Nanobody replacements at the surface of a Bacillaceae glutaredoxin subunit

The binder covers a patch of helix, strands and connecting loops, where acidic and polar side chains lie beside aromatic and aliphatic ones. This surface belongs to the glutaredoxin subunit of a class Ib ribonucleoside-diphosphate reductase from Bacillaceae, and the binder is a nanobody (VHH). No binding measurements enter this account; every structure and outcome is a prediction.

Target sequence: MDHKVIIYTSDQCSKSQILKNYLDEWNVAYEERNVNENQQYLQELQDQGIYATPTVFIGEQIFQGLLVDRIKQELNI

Starting nanobody: QVQLVESGGGLVQAGGSLRLSCAASGISISYFVMAWYRQDPGKQRALVARINRVDITNYDDSVKGRFTISRDNAKNTVHLQMNSLKPEDTAVYYCNANFAPRGLEYWGQGTQVTVSS

Structure prediction before any mutation:
């Protein structure tokens, strides 16, 4: 798996923190784009038709919400 | 190799219509925000119309009600229907594909649209 894991998160979202906790536990490198820290990140999601956090991008795959089992399967862990 | 190929440009009288097409290869456009930009000599490219992954559209104010962007994911094509054309619509029009979460952006070579009085 050579695709970077990109996550979009927000400050007032417990699912975002739970997602980060899982990724940290799994030792998965990821780039966090916090929509509260930069409005451009929110626009990036909306331009993709996505209106919620957390959202995970792995390659061309998009995982909206806290889809732990699906994300583990995509990462083969 | 990703390639976007525009077609459908040309010379048309004011008040007329053109339909631009953009055929993509090397990517599936279904994941991309697709857009048409225009470029006037000596200026930066300016957004004309865009369509996101779930077919929500945005238009520059100068073309609202006259231009319509659409996508066909099965044929991997994007279109710009240009109606009620004015001489000020004259420009080179470019197809753009953008997937910001991965920093991917692709451009076509452009097609000339010329609207005569």
């Amino acid at each position: 798996m050579d695709h970077k894991v990109i996550i979009y998160t927000s400050d007032q979202c417990s699912k975002s923190q739970i997602l980060k906790n899982y990724l940290d536990e799994w030792n998965v490198a990821y780039e966090e784009r916090n929509v509260n820290e930069n409005q451009q990140y929110l626009q990036e999601l909306q331009d993709q038709g996505i209106y919620a956090t957390p959202t995970v991008f792995i390659g061309e795959q998009i995982f909206q919400g806290l889809l732990v089992d699906r994300i583990k399967q995509e990462l083969n862990i | 190799q990703v390639q976007l190929v525009e077609s459908g440009g040309g010379l048309v009288q004011a008040g007329g219509s053109l339909r631009l097409s953009c055929a993509a290869s090397g990517i599936s456009i279904s994941y991309f925000v697709m857009a048409w930009y225009r470029q006037d000599p000596g200026k930066q490219r300016a957004l004309v119309a865009r369509i996101n992954r779930v077919d929500i559209t945005n238009y520059d104010d100068s073309v609202k009600g006259r231009f319509t962007i659409s996508r066909d994911n099965a044929k991997n094509t994007v279109h710009l229907q240009m109606n009620s054309l004015k001489p000020e619509d004259t420009a080179v029009y470019y197809c753009n594909a953008n997937f910001a979460p991965r920093g991917l952006e692709y451009w076509g070579q452009g097609t000339q649209v010329t609207v005569s009085s």

Numbering is sequential along each chain and follows no antibody scheme. Replacements are always in the nanobody, and the residues they contact belong to the target. Each variant is built on the running best, initially the starting design, and compared with it.

1. Y31→F removes the hydroxyl from a CDR1 tyrosine that rests against the target's E60. Predicted affinity holds, and the running best is unchanged. F31 no longer leans on E60, while its backbone hydrogen-bonds to Q48. The hydroxyl appears to contribute little in this setting.

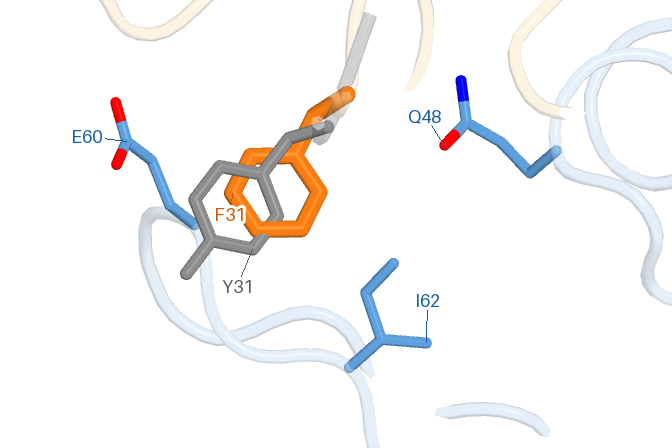
Y31→F near target Q48, E60 and I62, with the old side chain gray, the new one orange and target residues blue. Each close-up shows one of several predicted models, with close polar atoms joined by dashes; the description keeps to bonds found in a majority of the models.

2. N52→S shortens a CDR2 residue that lies against the target's D47. The variant is predicted to be equivalent to the running best and is not kept. S52 still touches D47, which suggests that a smaller, neutral polar side chain can make this contact.

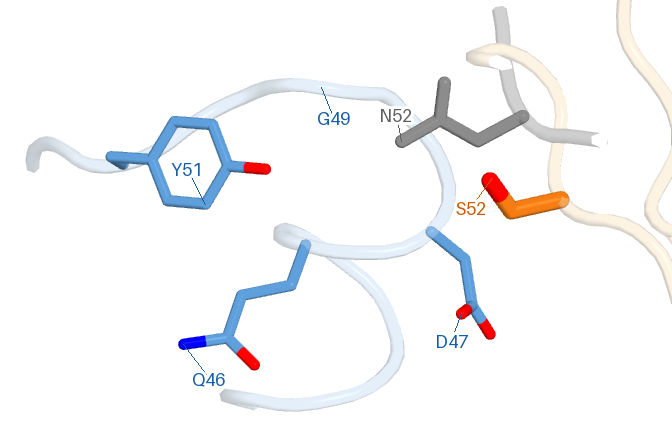
N52→S with target Q46, D47, G49 and Y51.

3. V54→T + P101→W alters a CDR2 valine that grazes the target's G49 and a CDR3 proline that sits on Y8 and F57, its backbone hydrogen-bonded to R33. The pair is predicted to reduce affinity sharply and is discarded. No reliable binding arrangement emerges. Tryptophan may crowd the proline's site or relax the loop's shape, but its effect cannot be separated from that of T54.

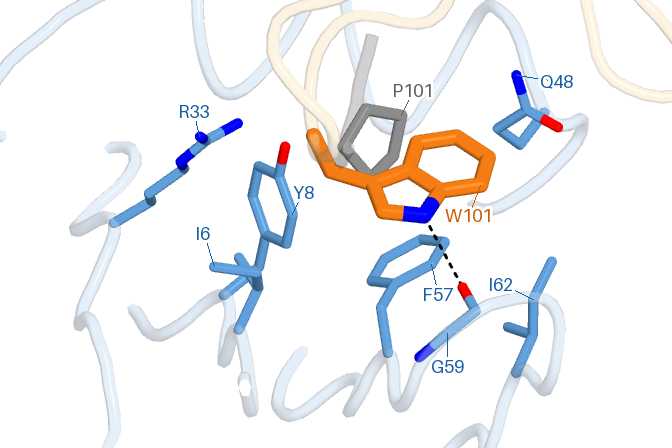
P101→W among target Y8, R33 and F57.

4. V33→T puts a hydroxyl in place of one methyl group of a CDR1 valine that presses against the target's D47. Predicted affinity falls steeply, so valine stays. The variant cannot be placed on the target with confidence. Because the two side chains are nearly the same shape, polarity is the likely problem, perhaps through the cost of burying a hydroxyl.

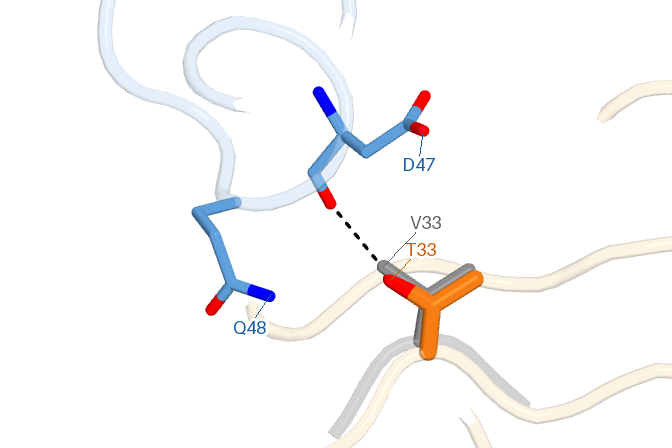
V33→T beside target D47 and Q48.

5. R50→M + F99→K + R102→L changes three contact residues. In CDR2, R50 forms a salt bridge with the target's D47; in CDR3, F99 lies on Q48 and F57, and R102 hydrogen-bonds to H3. As a result, predicted affinity decreases greatly, and the set is dropped. The modelled complex is too uncertain to give contacts. Losing the charge pair or the aromatic ring could each be costly, and this variant does not distinguish them.

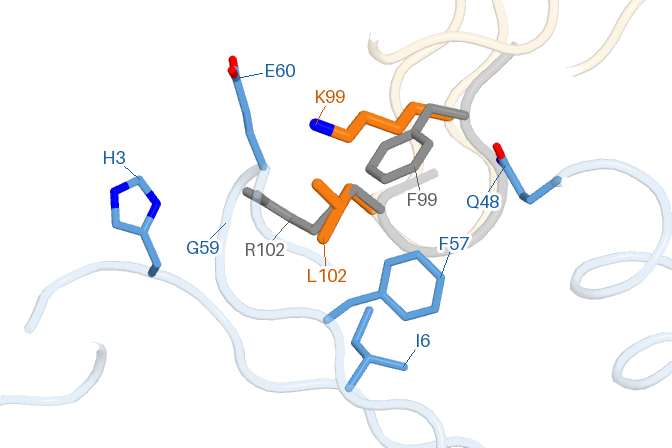
R102→L + F99→K with target H3, Q48, F57 and E60.

6. R50→E + N52→S reverses the charge of the residue paired with the target's D47 and shortens a neighbor that also touches D47. Against the running best, predicted binding is equivalent, and neither replacement is kept. The nanobody, however, sits differently: E50 only brushes Q64, and S52 has no consistent partner. Repulsion from D47 may disfavor the original arrangement, so the tie does not show that the salt bridge is dispensable there.

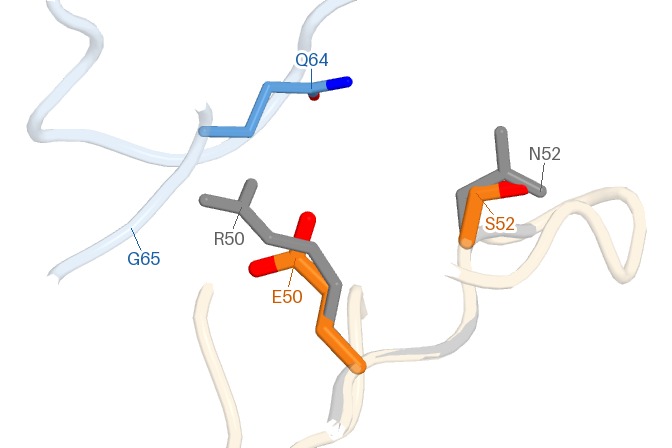
N52→S + R50→E near target Q64 and G65, with the old binder superimposed on the new pose.

7. V33→G removes the side chain that rests on the target's D47. This is predicted to reduce affinity and is not adopted. No dependable complex is obtained. Together with the threonine variant, the result suggests that the position needs nonpolar bulk, although no contacts are available to explain why glycine costs less than threonine.

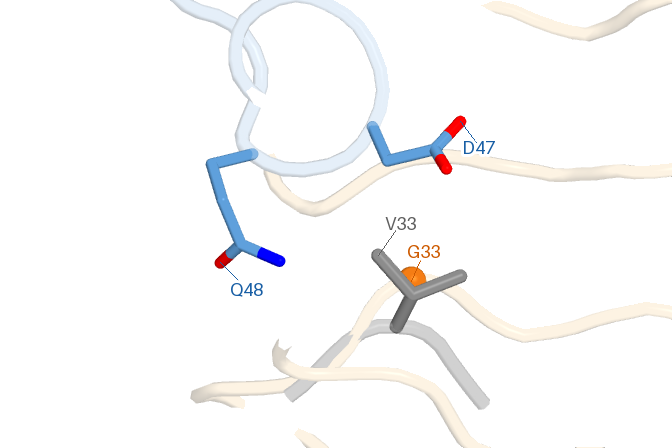
V33→G beside target D47 and Q48.

8. P101→L + R102→Y replaces the proline on the target's Y8, F57 and R33, along with the arginine bonded to H3. Predicted affinity falls, and the pair is set aside. L101 keeps the proline's contacts and adds I6, while Y102 lies against I6 and G59 and hydrogen-bonds to the G59 backbone. Elsewhere in the loop, F99 leaves Q48 and F57, and A100 loses its backbone bond to R33. These losses may outweigh the gains, though neither replacement is tested alone.

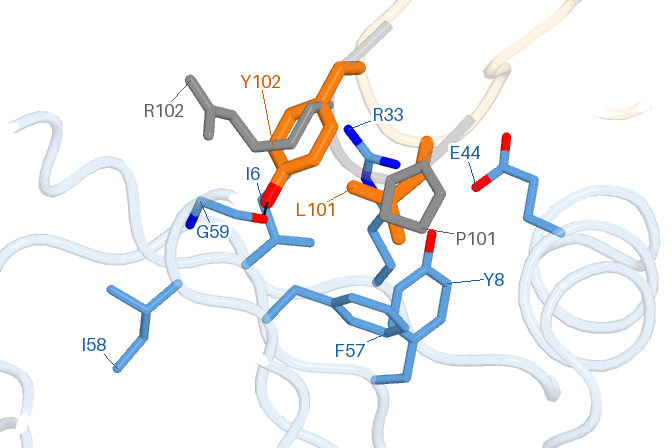
P101→L + R102→Y with target I6, Y8, R33, F57 and G59.

9. V33→R + P101→E + R102→Y puts charges at the valine touching the target's D47 and the proline on Y8 and F57, and again replaces the arginine bonded to H3. Predicted affinity decreases markedly, and the running best stands. No credible pose is found. Charged groups at two nonpolar contacts are a plausible cause, even with oppositely charged target residues nearby, but the individual effects are unresolved.

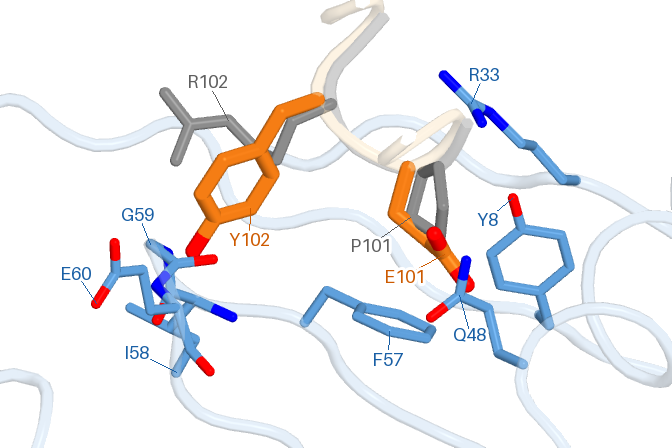
R102→Y + P101→E near target Y8, R33, F57 and G59, with the variant superimposed on the earlier design's pose.

10. Y31→K exchanges the ring resting on the target's E60 for a flexible, positively charged side chain. Predicted binding is stronger, and this variant becomes the running best. K31 hydrogen-bonds to the E60 backbone and, through its own backbone, to Q48. Phenylalanine also made the Q48 bond without benefit, so the gain more likely comes from the E60 bond or from a positive charge near an acidic patch.

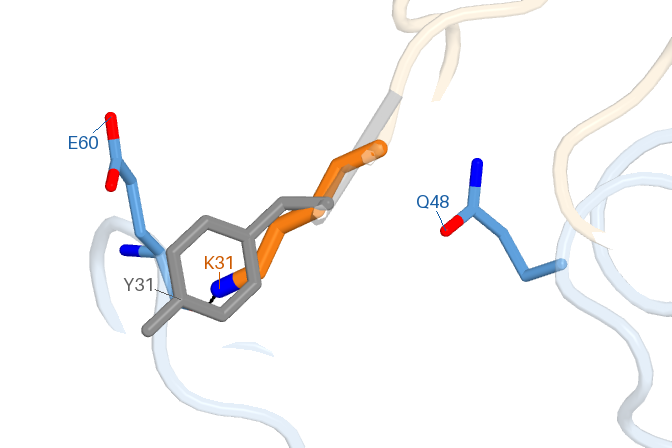
Y31→K with target Q48 and E60.

11. A100→P + P101→F alters adjacent CDR3 residues. A100 touches the target's E44 and bonds through its backbone to R33, while P101 rests on F57. The pair is predicted to reduce affinity severely and is not retained. The nanobody has no well-defined placement. Moving the proline by one position probably reshapes the loop, and phenylalanine may be too large, but either could be responsible.

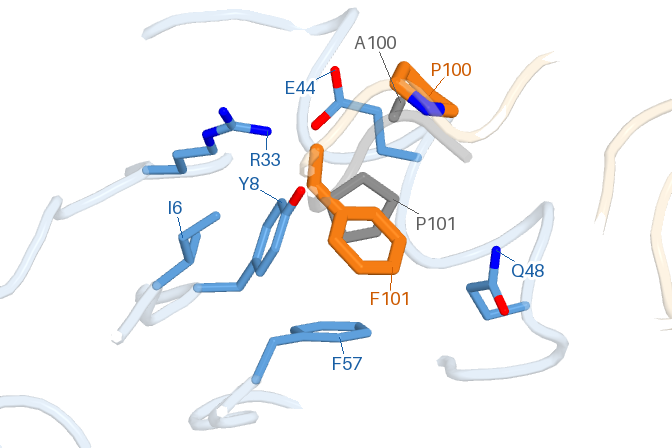
P101→F + A100→P with target Y8, R33, E44 and F57.

12. R50→N + A100→M + R102→Q replaces the salt-bridge partner of the target's D47, the alanine at E44 and R33, and an arginine that now lies against G59. Predicted affinity falls far below that of the running best, and the variant is dropped. Its position on the target is uncertain. As in variant 5, removal of R50 accompanies a large loss, but the other replacements again prevent assigning the cause.

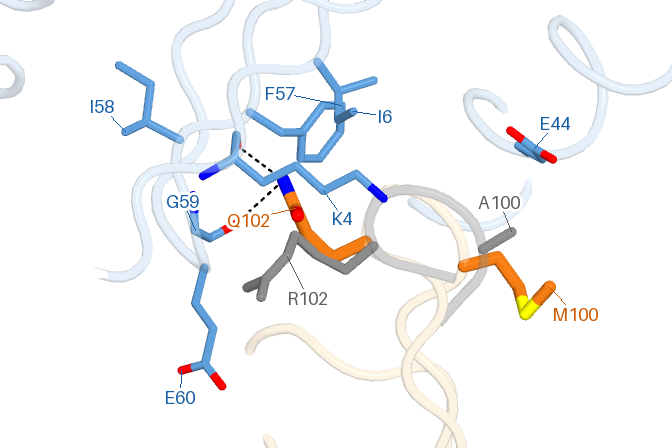
R102→Q + A100→M with target K4, E44, F57 and G59.

13. I56→E + R102→Y changes a CDR2 isoleucine that only skims the target's Y51 and the arginine against G59. Predicted affinity increases, and both replacements join K31 in the running best. E56 hydrogen-bonds to Y51. Y102 lies on K4, I6 and G59 and bonds to the backbones of K4, F57 and G59. The pose shifts: N52 gains a bond to the D47 backbone, V54 leaves G49, and R53 trades its earlier bonds to D47 and Q48 for a bond to the Q48 backbone and contact with I50. Both new side chains find polar partners, so either may drive the gain. Y102 appeared in variants 8 and 9 only alongside replacements of P101, which may have masked its value.

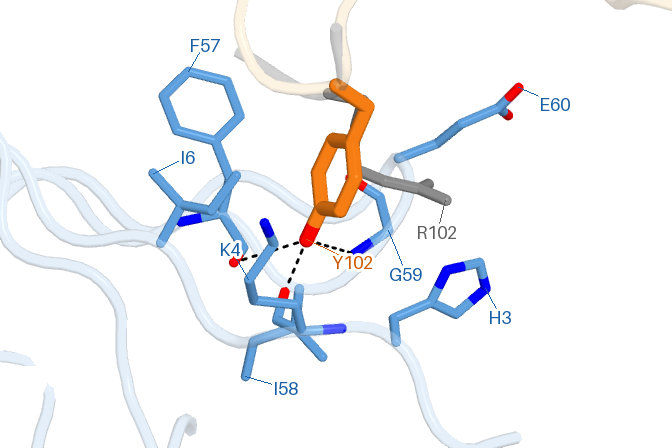
R102→Y with target K4, I6, F57 and G59.

14. V33→I adds one carbon to the valine against the target's D47. Predicted binding is equivalent to that of the running best, which keeps valine. I33 reaches both D47 and Q48, while F99 loses its contact with Q48. One contact may simply offset the other, and the tolerance fits a preference for a branched, nonpolar side chain.

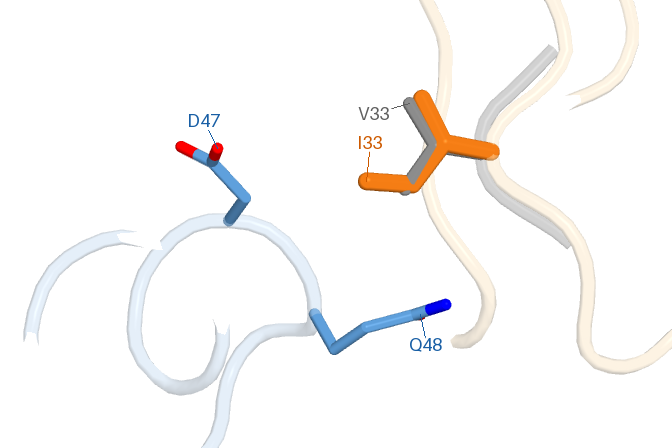
V33→I beside target D47 and Q48.

15. P101→F replaces only the proline, which here lies on the target's Y8 and F57 and bonds through its backbone to R33. It is predicted to reduce affinity greatly, and proline is retained. No trustworthy complex results. This replacement alone is thus enough for a large loss, suggesting that the site needs proline's compact ring, its constraint on the backbone, or both.

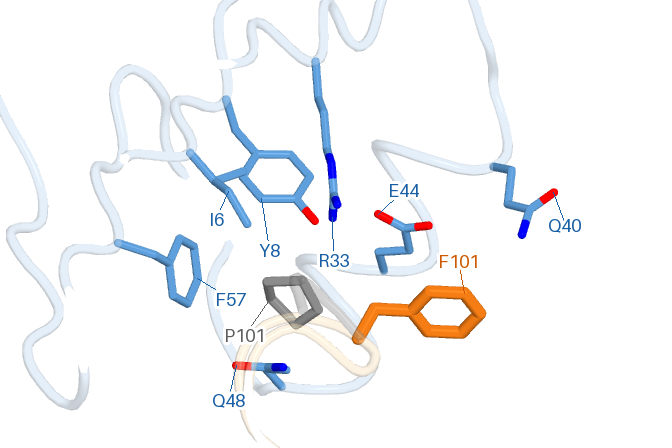
P101→F among target Y8, R33 and F57.

16. K31→Y + V33→I + F99→Y changes the lysine bonded to the target's Q48 and E60, the valine on D47, and the phenylalanine on Q48, F57 and E60. Predicted affinity rises, and all three replacements are carried forward. Y31 keeps the backbone bond to Q48 and rests on E60, while I33 touches D47 and Q48. Y99 lies on F57, G59 and E60 and hydrogen-bonds to the G59 backbone. That bond is a plausible source of the gain, since I33 alone was neutral and lysine earlier outperformed tyrosine at position 31, but F99→Y is not isolated.

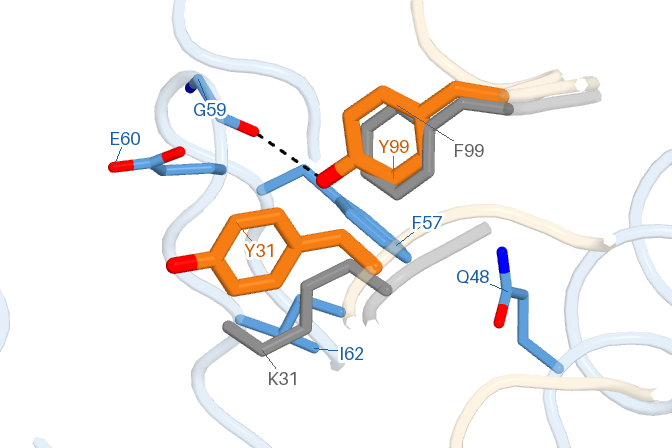
F99→Y + K31→Y with target Q48, F57, G59 and E60.

17. N52→D gives a negative charge to the asparagine that bonds to the target's D47 backbone and touches Q48. Predicted affinity decreases sharply, so asparagine remains. The variant has no convincing pose. Aspartate cannot donate the side-chain hydrogen bond and would place a like charge near D47, whereas the serine tolerated earlier is neutral and can donate.

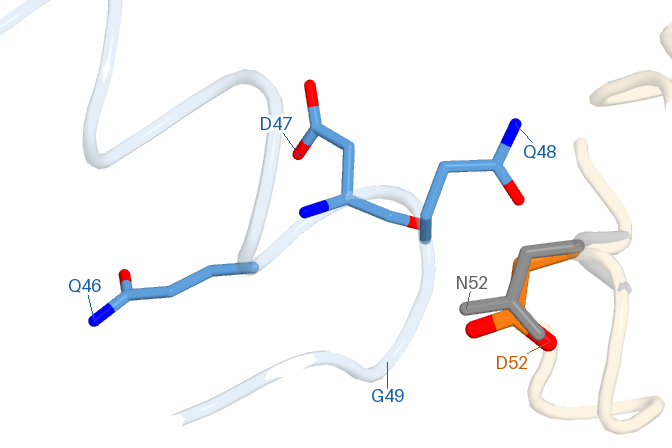
N52→D near target D47 and Q48, with the variant superimposed on the earlier design's pose.

The overall best is variant 16. It differs from the start by V33→I + I56→E + F99→Y + R102→Y, with position 31 back at tyrosine. Its modelled interface is confident, and its predicted affinity is far higher than that of the starting design.

Final nanobody: QVQLVESGGGLVQAGGSLRLSCAASGISISYFIMAWYRQDPGKQRALVARINRVDETNYDDSVKGRFTISRDNAKNTVHLQMNSLKPEDTAVYYCNANYAPYGLEYWGQGTQVTVSS

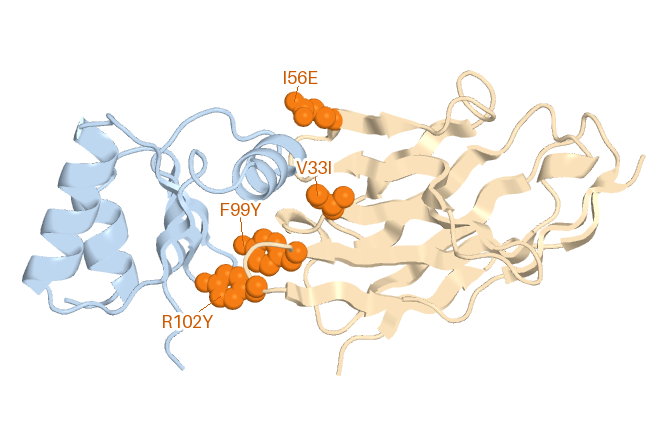
The whole final complex, with the target pale blue, the nanobody pale orange and the side chains that differ from the start as orange spheres.

The predictions favor a binder that engages two neighboring regions of this target. At the helix bearing D47 and Q48, they favor valine or isoleucine at nanobody position 33 and a neutral hydrogen-bond donor at 52. The nanobody's R50 supplies the salt bridge and R53 bonds to the target's backbone, although neither is tested alone. Nearby, the nanobody's E56 accepts a hydrogen bond from the target's Y51.

Around the target's F57, G59 and E60, the predictions favor proline at nanobody position 101 and a small residue such as alanine at 100. Tyrosines at 99 and 102 combine ring contact with bonds to the target's backbone, though their support, like that of E56, comes from combined replacements. Position 31 is more permissive, accepting lysine or an aromatic ring. The changes to avoid are threonine or glycine at 33, a negative charge at 52 and a large aromatic at 101, and every variant that gives up that proline is predicted to bind more weakly.